# Reading a nanobody interface through its edits

The target is a glutaredoxin domain-containing protein from Bacillales.

Target sequence: MQKVTLYTQPQCPPCEIVKRFFKANDIQFNEINIKEDLSSQEYMIKTLESYSTPTVLINDQDVVRGYNLEALAEKLNISCD

Starting nanobody, numbered sequentially along the chain: EVQLLESGGGLVQPGGSLRLSCAASGFPFKVYAMSWVRQAPGKGPEWVSGIHTFGDATYYADSVKGRFTISRDNSKNTLYLQMNSLRAEDTAVYYCARQSGYSFGSSFDYRGQGTLVTVSS

Co-folded model of the target and the binder:
Amino acid sequence: MQKVTLYTQPQCPPCEIVKRFFKANDIQFNEINIKEDLSSQEYMIKTLESYSTPTVLINDQDVVRGYNLEALAEKLNISCD
Amino acid sequence: EVQLLESGGGLVQPGGSLRLSCAASGFPFKVYAMSWVRQAPGKGPEWVSGIHTFGDATYYADSVKGRFTISRDNSKNTLYLQMNSLRAEDTAVYYCARQSGYSFGSSFDYRGQGTLVTVSS
């Protein structure tokens, strides 16, 4: 079972594209708004070592930092045919 | 190997129309934003239009707004530019370009060989 966490913030157009990409490919995900959840913001910065949104954590292990749909497709095994 | 192959250029009279196509291969087309860029003789490149991955978020330079329509068919790995109400100032080589990130403009990493559009009476 795949666990996907998407870190977002208000006024983040690339975050909206990532959310739409996940929905179009039937990827279940949890969204965390780092402006509404400061402990999650701290975790993103200090533990995931990511300083911008979007940030995606996959299976508590793989981190995709920034806007990168190709990397997300690869790590989530999404066909790009 | 990333390949972008433009077609559909030609000679057309002012007020006419052309449809450009760009066949993409060697990369996952549907996860990349794409642009059309043109270069008139003796001028630098000018960004014309851009489209995000899903095809419904489209953007245009002011010089072509209302006359040009960008579209894509992700099932055919093809990018399109419908050009209407053509003017002499639209004469250029038109390039299909893959964007390297979210933002449009000169931040693209690959482009094709181009297709020549000549608008002349």
């Amino acid at each position: 079972m795949q666990k996907v966490t998407l870190y977002t913030q208000p006024q983040c157009p690339p975050c909206e594209i990532v959310k739409r990409f996940f929905k179009a490919n039937d990827i279940q995900f949890n969204e965390i708004n780092i402006k509404e959840d400061l402990s999650s913001q701290e975790y993103m910065i200090k533990t995931l070592e990511s300083y911008s949104t979007p940030t995606v954590l996959i299976n508590d292990q793989d981190v995709v930092r920034g806007y990168n749909l190709e990397a997300l497709a690869e790590k989530l095994n999404i066909s790009c045919d | 190997e990333v390949q972008l192959l433009e077609s559909g250029g030609g000679l057309v009279q002012p007020g006419g129309s052309l449809r450009l196509s760009c066949a993409a291969s060697g990369f996952p087309f549907k996860v990349y934003a794409m642009s059309w860029v043109r270069q008139a003789p003796g001028k630098g490149p000018e960004w014309v239009s851009g489209i995000h991955t899903f095809g419904d978020a489209t953007y245009y330079a002011d010089s072509v707004k209302g006359r040009f329509t960008i579209s894509r068919d992700n099932s055919k790995n093809t990018l399109y530019l419908q050009m209407n109400s053509l003017r002499a100032e639209d004469t250029a080589v038109y390039y299909c370009a893959r964007q390297s990130g979210y933002s449009f403009g000169s931040s693209f990493d690959y482009r094709g060989q181009g297709t020549l559009v000549t608008v002349s009476s």

Every structure and binding outcome here is a computed prediction, and none comes from an experiment.

## Contact points across the CDR loops

We begin in the binder's CDR1 with V31H, and predicted affinity is lower. The original valine rests against the target's F21, L69 and E70, while the histidine variant cannot be placed on the target reliably. F21 and L69 offer an oily surface, so a reasonable inference is that a polar ring suits this spot less well than a hydrocarbon chain. The starting sequence remains our working design.

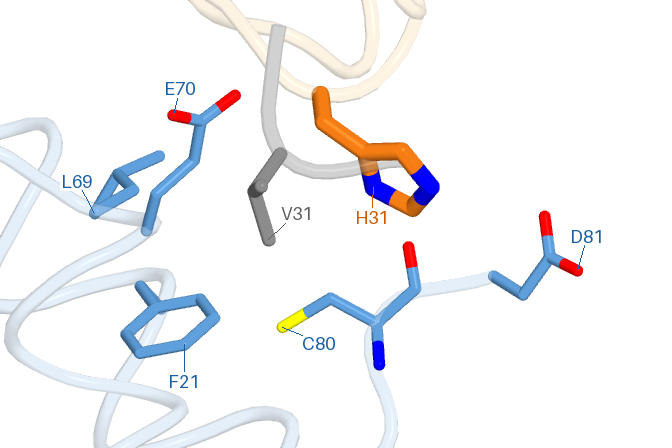
V31H beside target F21, L69, E70 and C80, with the old side chain in gray, the new one in orange and the target's residues in blue. These views use one predicted model apiece and draw its polar contacts as dashes; the discussion ignores those that don't recur across predictions.

Now take T53V in CDR2 together with Y102E in CDR3. The predicted effect is negative. In the working design, T53 touches target L69, and Y102 spreads over target P13, P14, I17 and Y67. The variant has no dependable bound structure. Trading a broad aromatic ring for a carboxylate on that largely nonpolar patch looks costly, but we cannot separate the two edits.

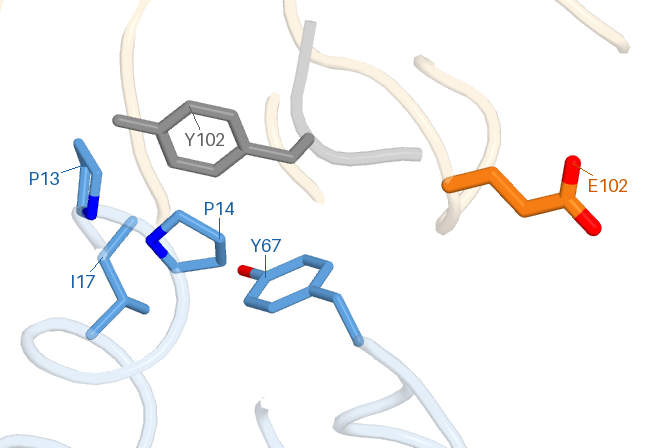
Y102E, laid onto the earlier design's pose, near target P13, P14, I17 and Y67.

With P28Q and Y102L, predicted binding is reduced. The binder's P28 normally lies against target E70 and C80, and where either new side chain would sit is uncertain. Leucine keeps position 102 hydrophobic, yet it lacks the flat face that aromatic rings often present to prolines such as the target's P13 and P14. That may matter, although the glutamine could also be responsible.

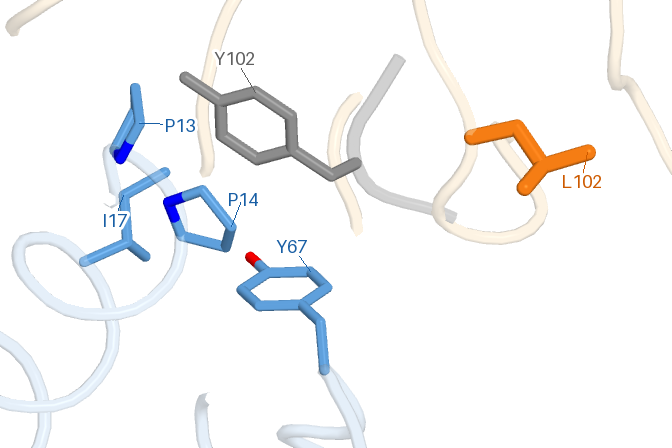
Y102L, superimposed on the earlier design's pose, with target P13, P14, I17 and Y67.

Let's turn to D56N in CDR2, which lowers predicted affinity. The aspartate forms a salt bridge with target R20, and with asparagine there the complex is no longer well defined. This is a useful comparison because the two side chains are nearly the same size and shape. The main difference is the negative charge, so that is probably what the arginine needs from this position.

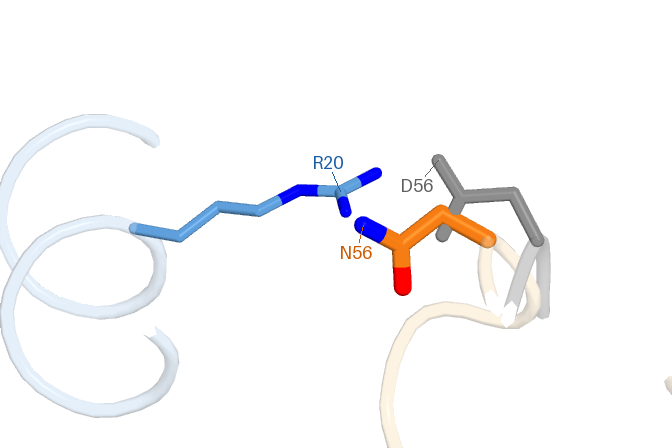
D56N and target R20, with the variant laid onto the earlier design's pose.

In CDR3, G101V has a negative predicted effect. The glycine only grazes target Y67, and the valine variant settles into no trustworthy binding arrangement. Such a faint contact explains little. Glycine takes up almost no room and allows backbone angles that valine resists, so the edit may disturb the loop that carries the neighbouring Y102.

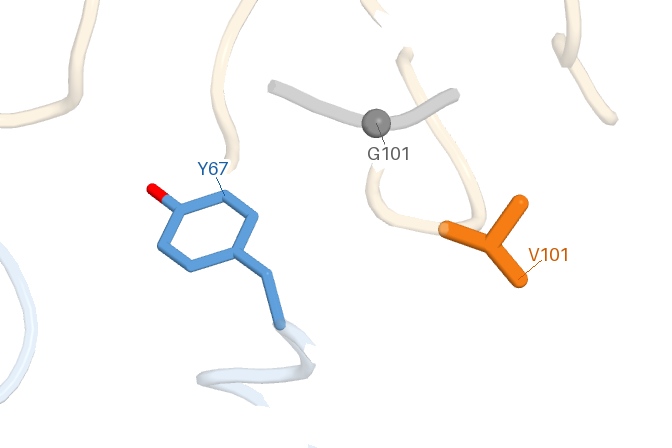
G101V next to target Y67.

Back in CDR1, we try V31L, and predicted binding is improved. Leucine keeps the valine's contacts with target F21, L69 and E70, and also reaches C80. Compare that with histidine at the same place: both are larger than valine, but leucine adds its bulk as flexible hydrocarbon. It plausibly fills this hydrophobic site more completely. We carry L31 forward in the working design.

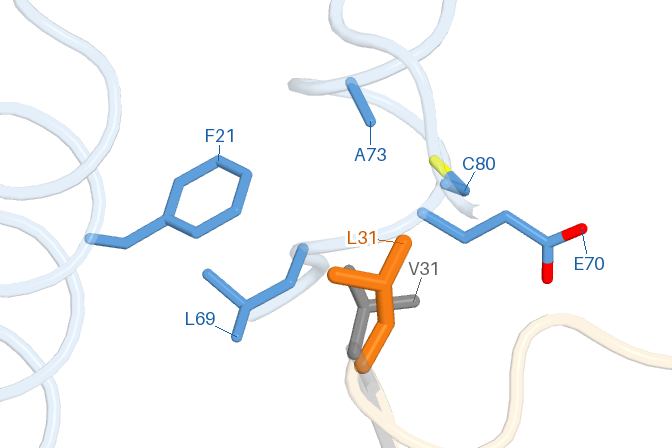
V31L among target F21, L69, E70, A73 and C80.

## CDR2 and the surface around target R20

The next variant carries A57D, and its predicted affinity is higher. Neither the alanine nor the aspartate makes a lasting contact with the target, so the contacts do not explain this result. Extra negative charge in the general neighbourhood of target R20 might help, or the loop might favor a different shape, but both ideas are guesses. D57 joins the working design.

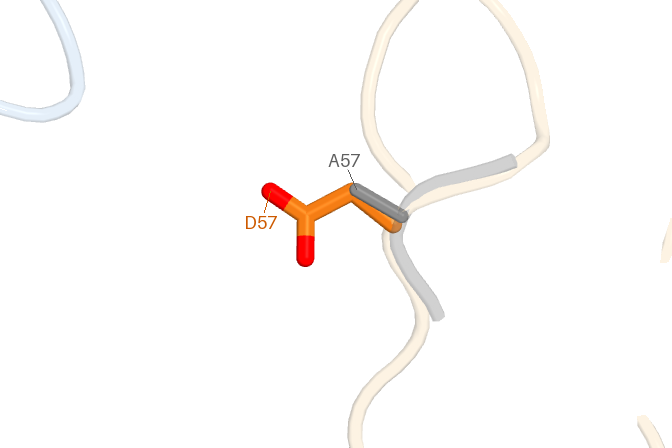
A57D on the binder, with no target residue close enough to be drawn.

One residue back, D56Q makes predicted affinity much lower. The salt bridge from D56 to target R20 gives way to a glancing touch from the glutamine. Notice that the binder's D57 now forms its own salt bridge with R20, and the variant still falls far behind. Taken with D56N, this suggests that the charge belongs at position 56 specifically, and that an acid next door is a poor substitute.

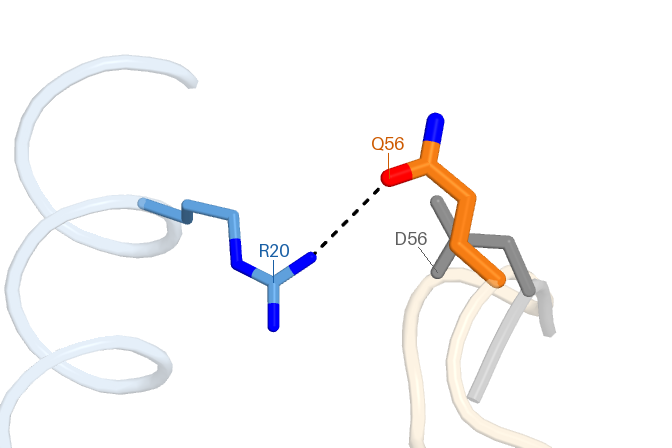
D56Q beside target R20.

Pair P28N with F54E, and the predicted effect is strongly negative. Before the edits, P28 meets target E70 and C80, while F54 leans on target R20 and F21. Afterwards there is no reliable complex to inspect. You might expect an arginine to welcome a glutamate, but arginine also offers a flat head and a hydrocarbon stem for a ring to lie against. Losing that packing is a plausible cause, though the proline is lost at the same time.

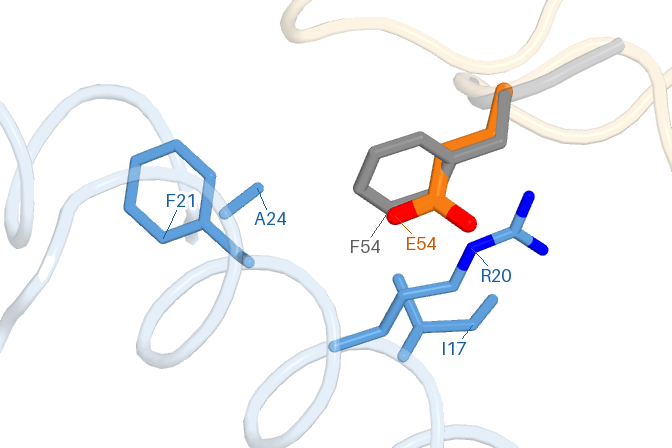
F54E, placed on the earlier design's pose, near target I17, R20, F21 and A24.

## Target E70, L69 and the proline patch

Now we combine Y32R in CDR1 with T53M in CDR2. Predicted affinity is higher. The tyrosine's hydrogen bond to target E70 becomes a salt bridge from the arginine, which still packs against that glutamate. Meanwhile the methionine extends to target I17 and F21 as well as L69, the threonine's only partner. Both changes make chemical sense, one pairing opposite charges and the other covering nonpolar surface, but we cannot say which supplies the gain. Both enter the working design.

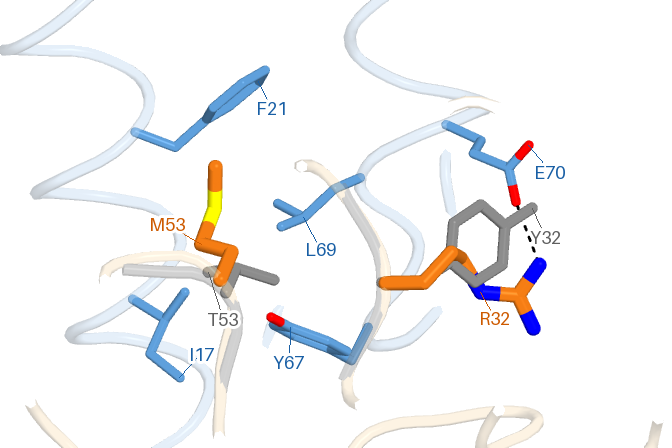
T53M and Y32R with target I17, F21, Y67, L69 and E70.

Here is Y102R on its own, and predicted binding is greatly reduced. The tyrosine's packing across target P13, P14, I17 and Y67 is given up, and no convincing bound arrangement replaces it. This time there is no second edit to share the responsibility. The patch has no acidic side chain, so an arginine would presumably have to shed water without finding a countercharge.

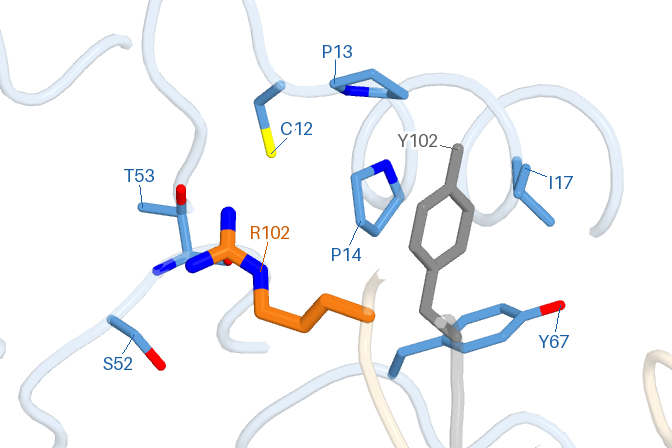
Y102R with nearby target residues, including P13, P14, I17 and Y67.

What about Y102K? Predicted affinity is far lower. Once again the binder's position becomes uncertain without the ring that covers the target's prolines, I17 and Y67. Lysine has a hydrocarbon stem, but it is narrow, flexible and charged at the tip. The glutamate, leucine, arginine and lysine variants are all consistent with a patch that prefers a broad, uncharged aromatic face. We keep Y102.

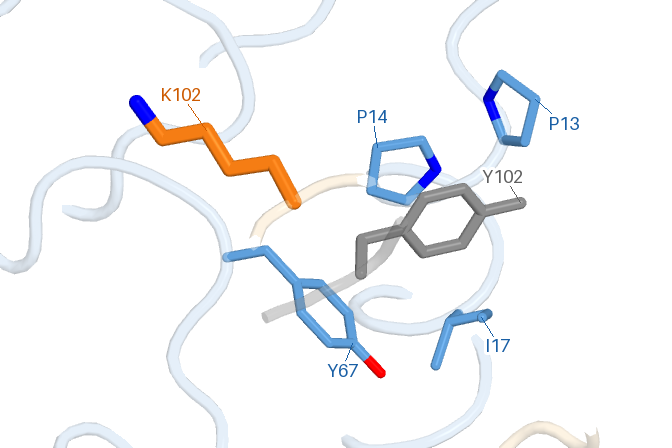
Y102K, overlaid on the earlier design's pose, beside target P13, P14, I17 and Y67.

Next come P28H and M53V together, with a positive predicted effect. The histidine keeps the proline's contact with target C80 but drops E70. The valine retains target L69 and gives up the methionine's reach to I17 and F21. So these residues touch less of the target while the design fares better, which the contacts leave unexplained.

We do learn that the methionine's long reach is dispensable in this setting. Valine at 53 also appears in the earlier variant with Y102E, which makes that glutamate the likelier culprit there, although the surrounding sequence differs. The working design takes on H28 and V53.

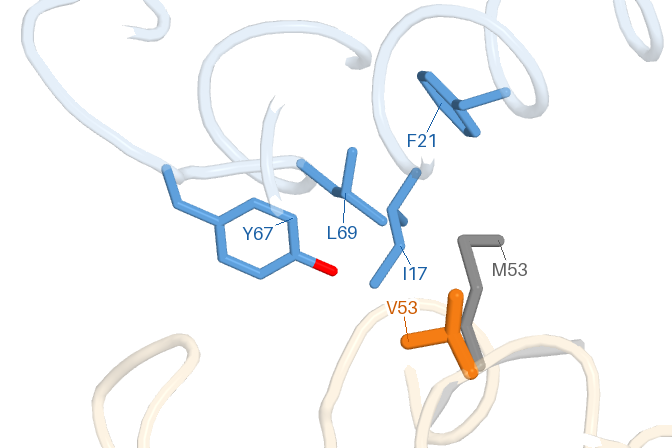
M53V near target I17, F21, Y67 and L69.

When R32L is combined with G101F, predicted binding is sharply reduced. The leucine still lies against target E70 but cannot form the arginine's salt bridge. The phenylalanine, for all its size, finds no stable partner on the target, where glycine at least brushes Y67. The lost charge pair could account for the drop, and so could a crowded CDR3, which would agree with G101V. Neither edit is kept.

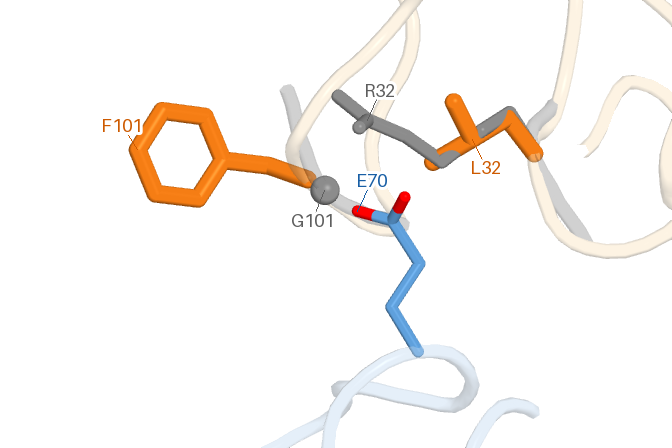
R32L and G101F, shown with target E70.

## The surface around target F21 and C80

Consider F54Q by itself. The predicted effect is large and negative. Glutamine makes a hydrogen bond to target R20, but the phenylalanine's packing against R20 and F21 disappears. A hydrogen bond near a protein's surface competes with water and often earns little, whereas a ring shields a sizeable nonpolar area. Because this edit stands alone, it is our clearest reason to infer that position 54 contributes through packing.

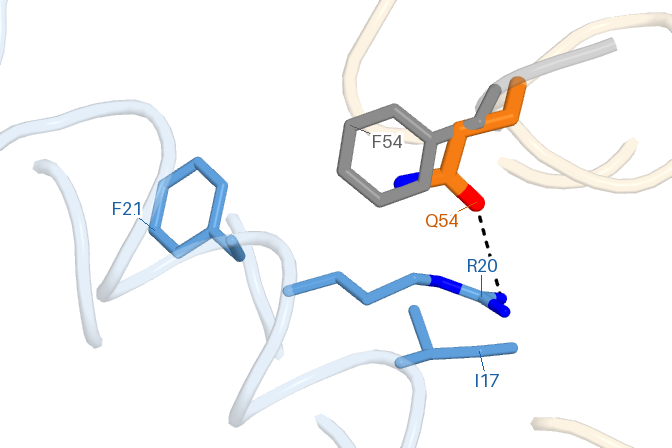
F54Q beside target I17, R20 and F21.

For H28N with F54Y, predicted affinity is lower. The asparagine only skims target E70 and C80, whereas the histidine sits against C80. The tyrosine holds on to target R20 but loses F21, perhaps because accommodating its hydroxyl shifts the ring. Packing thins at both sites, so either edit could be at fault, and the working design keeps H28 and F54.

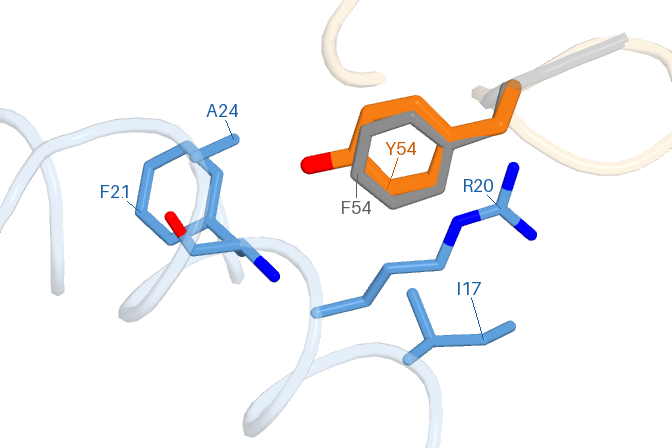
F54Y with target I17, R20, F21 and A24.

Now put L31V alongside F104G, and predicted binding is heavily reduced. Here valine touches the same target residues as leucine: F21, L69, E70 and C80. Any advantage of leucine would therefore lie in how well it fills the site, more than in simply reaching C80.

Position 104 in CDR3 has no persistent target contact before or after the edit, yet elsewhere the binder's H52 loses its packing against target I17. F104 may help support the binding loops from within the nanobody. The earlier comparison of valine and leucine suggests that L31V also costs something, but we cannot divide the loss between the edits. Both are left behind.

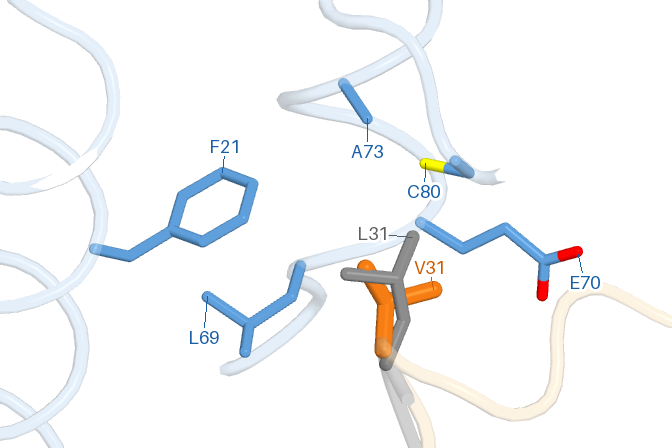
L31V among target F21, L69, E70, A73 and C80.

Combining L31S with F54Y gives a much lower predicted affinity. In the working design, L31 and F54 both touch target F21, with the leucine also covering L69, E70 and C80 and the phenylalanine covering R20. The variant yields no clear binding geometry. Serine is small and polar, and tyrosine loses F21 in its other variant, so the pair may loosen the hold on that target ring from two sides. The working design stays as it is.

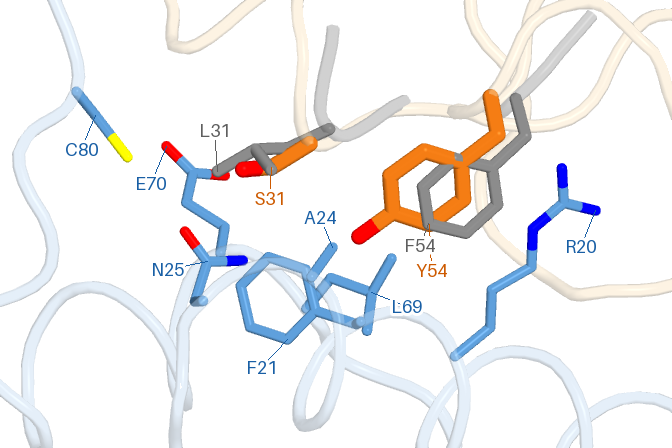
L31S and F54Y with surrounding target residues, including R20, F21, L69, E70 and C80.

## The interface as a whole

The best design of the series carries P28H, V31L, Y32R, T53V and A57D relative to the start. Its predicted affinity is far higher than the starting nanobody's, and its interface is modelled with confidence.

Final sequence: EVQLLESGGGLVQPGGSLRLSCAASGFHFKLRAMSWVRQAPGKGPEWVSGIHVFGDDTYYADSVKGRFTISRDNSKNTLYLQMNSLRAEDTAVYYCARQSGYSFGSSFDYRGQGTLVTVSS

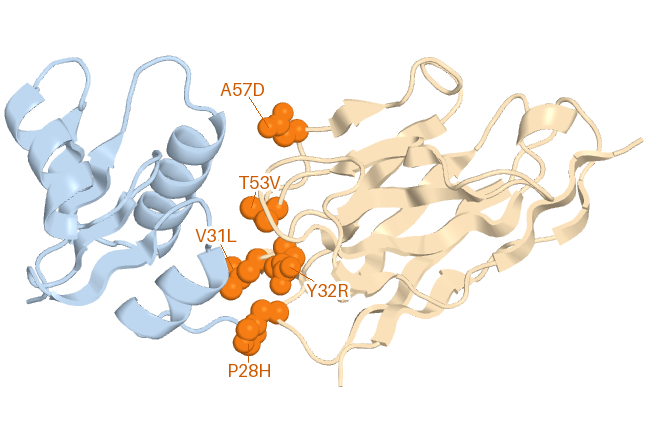
The whole final complex, with the target in pale blue, the binder in pale orange and the side chains that differ from the start as orange spheres.

So what does this target want from a binder? The predictions favor hydrophobic and aromatic side chains that closely match their sites. At binder position 31, that means a leucine against target F21, L69, E70 and C80. At 54, it means a phenylalanine across target R20 and F21. At 102, it means a tyrosine over target P13, P14, I17 and Y67.

They also favor well-placed charges. The case for an aspartate at 56, facing target R20, rests on single edits. The case for an arginine at 32, facing target E70, is less certain because it comes only from paired edits.

Around these positions, the binder's H28 and K30 touch target C80, H52 touches target I17, and a compact V53 is enough to meet target L69. The predictions also favor D57 and G101, and possibly F104, even though these binder residues have little or no contact with the target.

As for what to avoid, the predictions argue against polar side chains at 31 and 54, a charge at 102, a neutral amide at 56 and added bulk at 101. In particular, they disfavor giving up the aromatic packing at 54 in exchange for a hydrogen bond.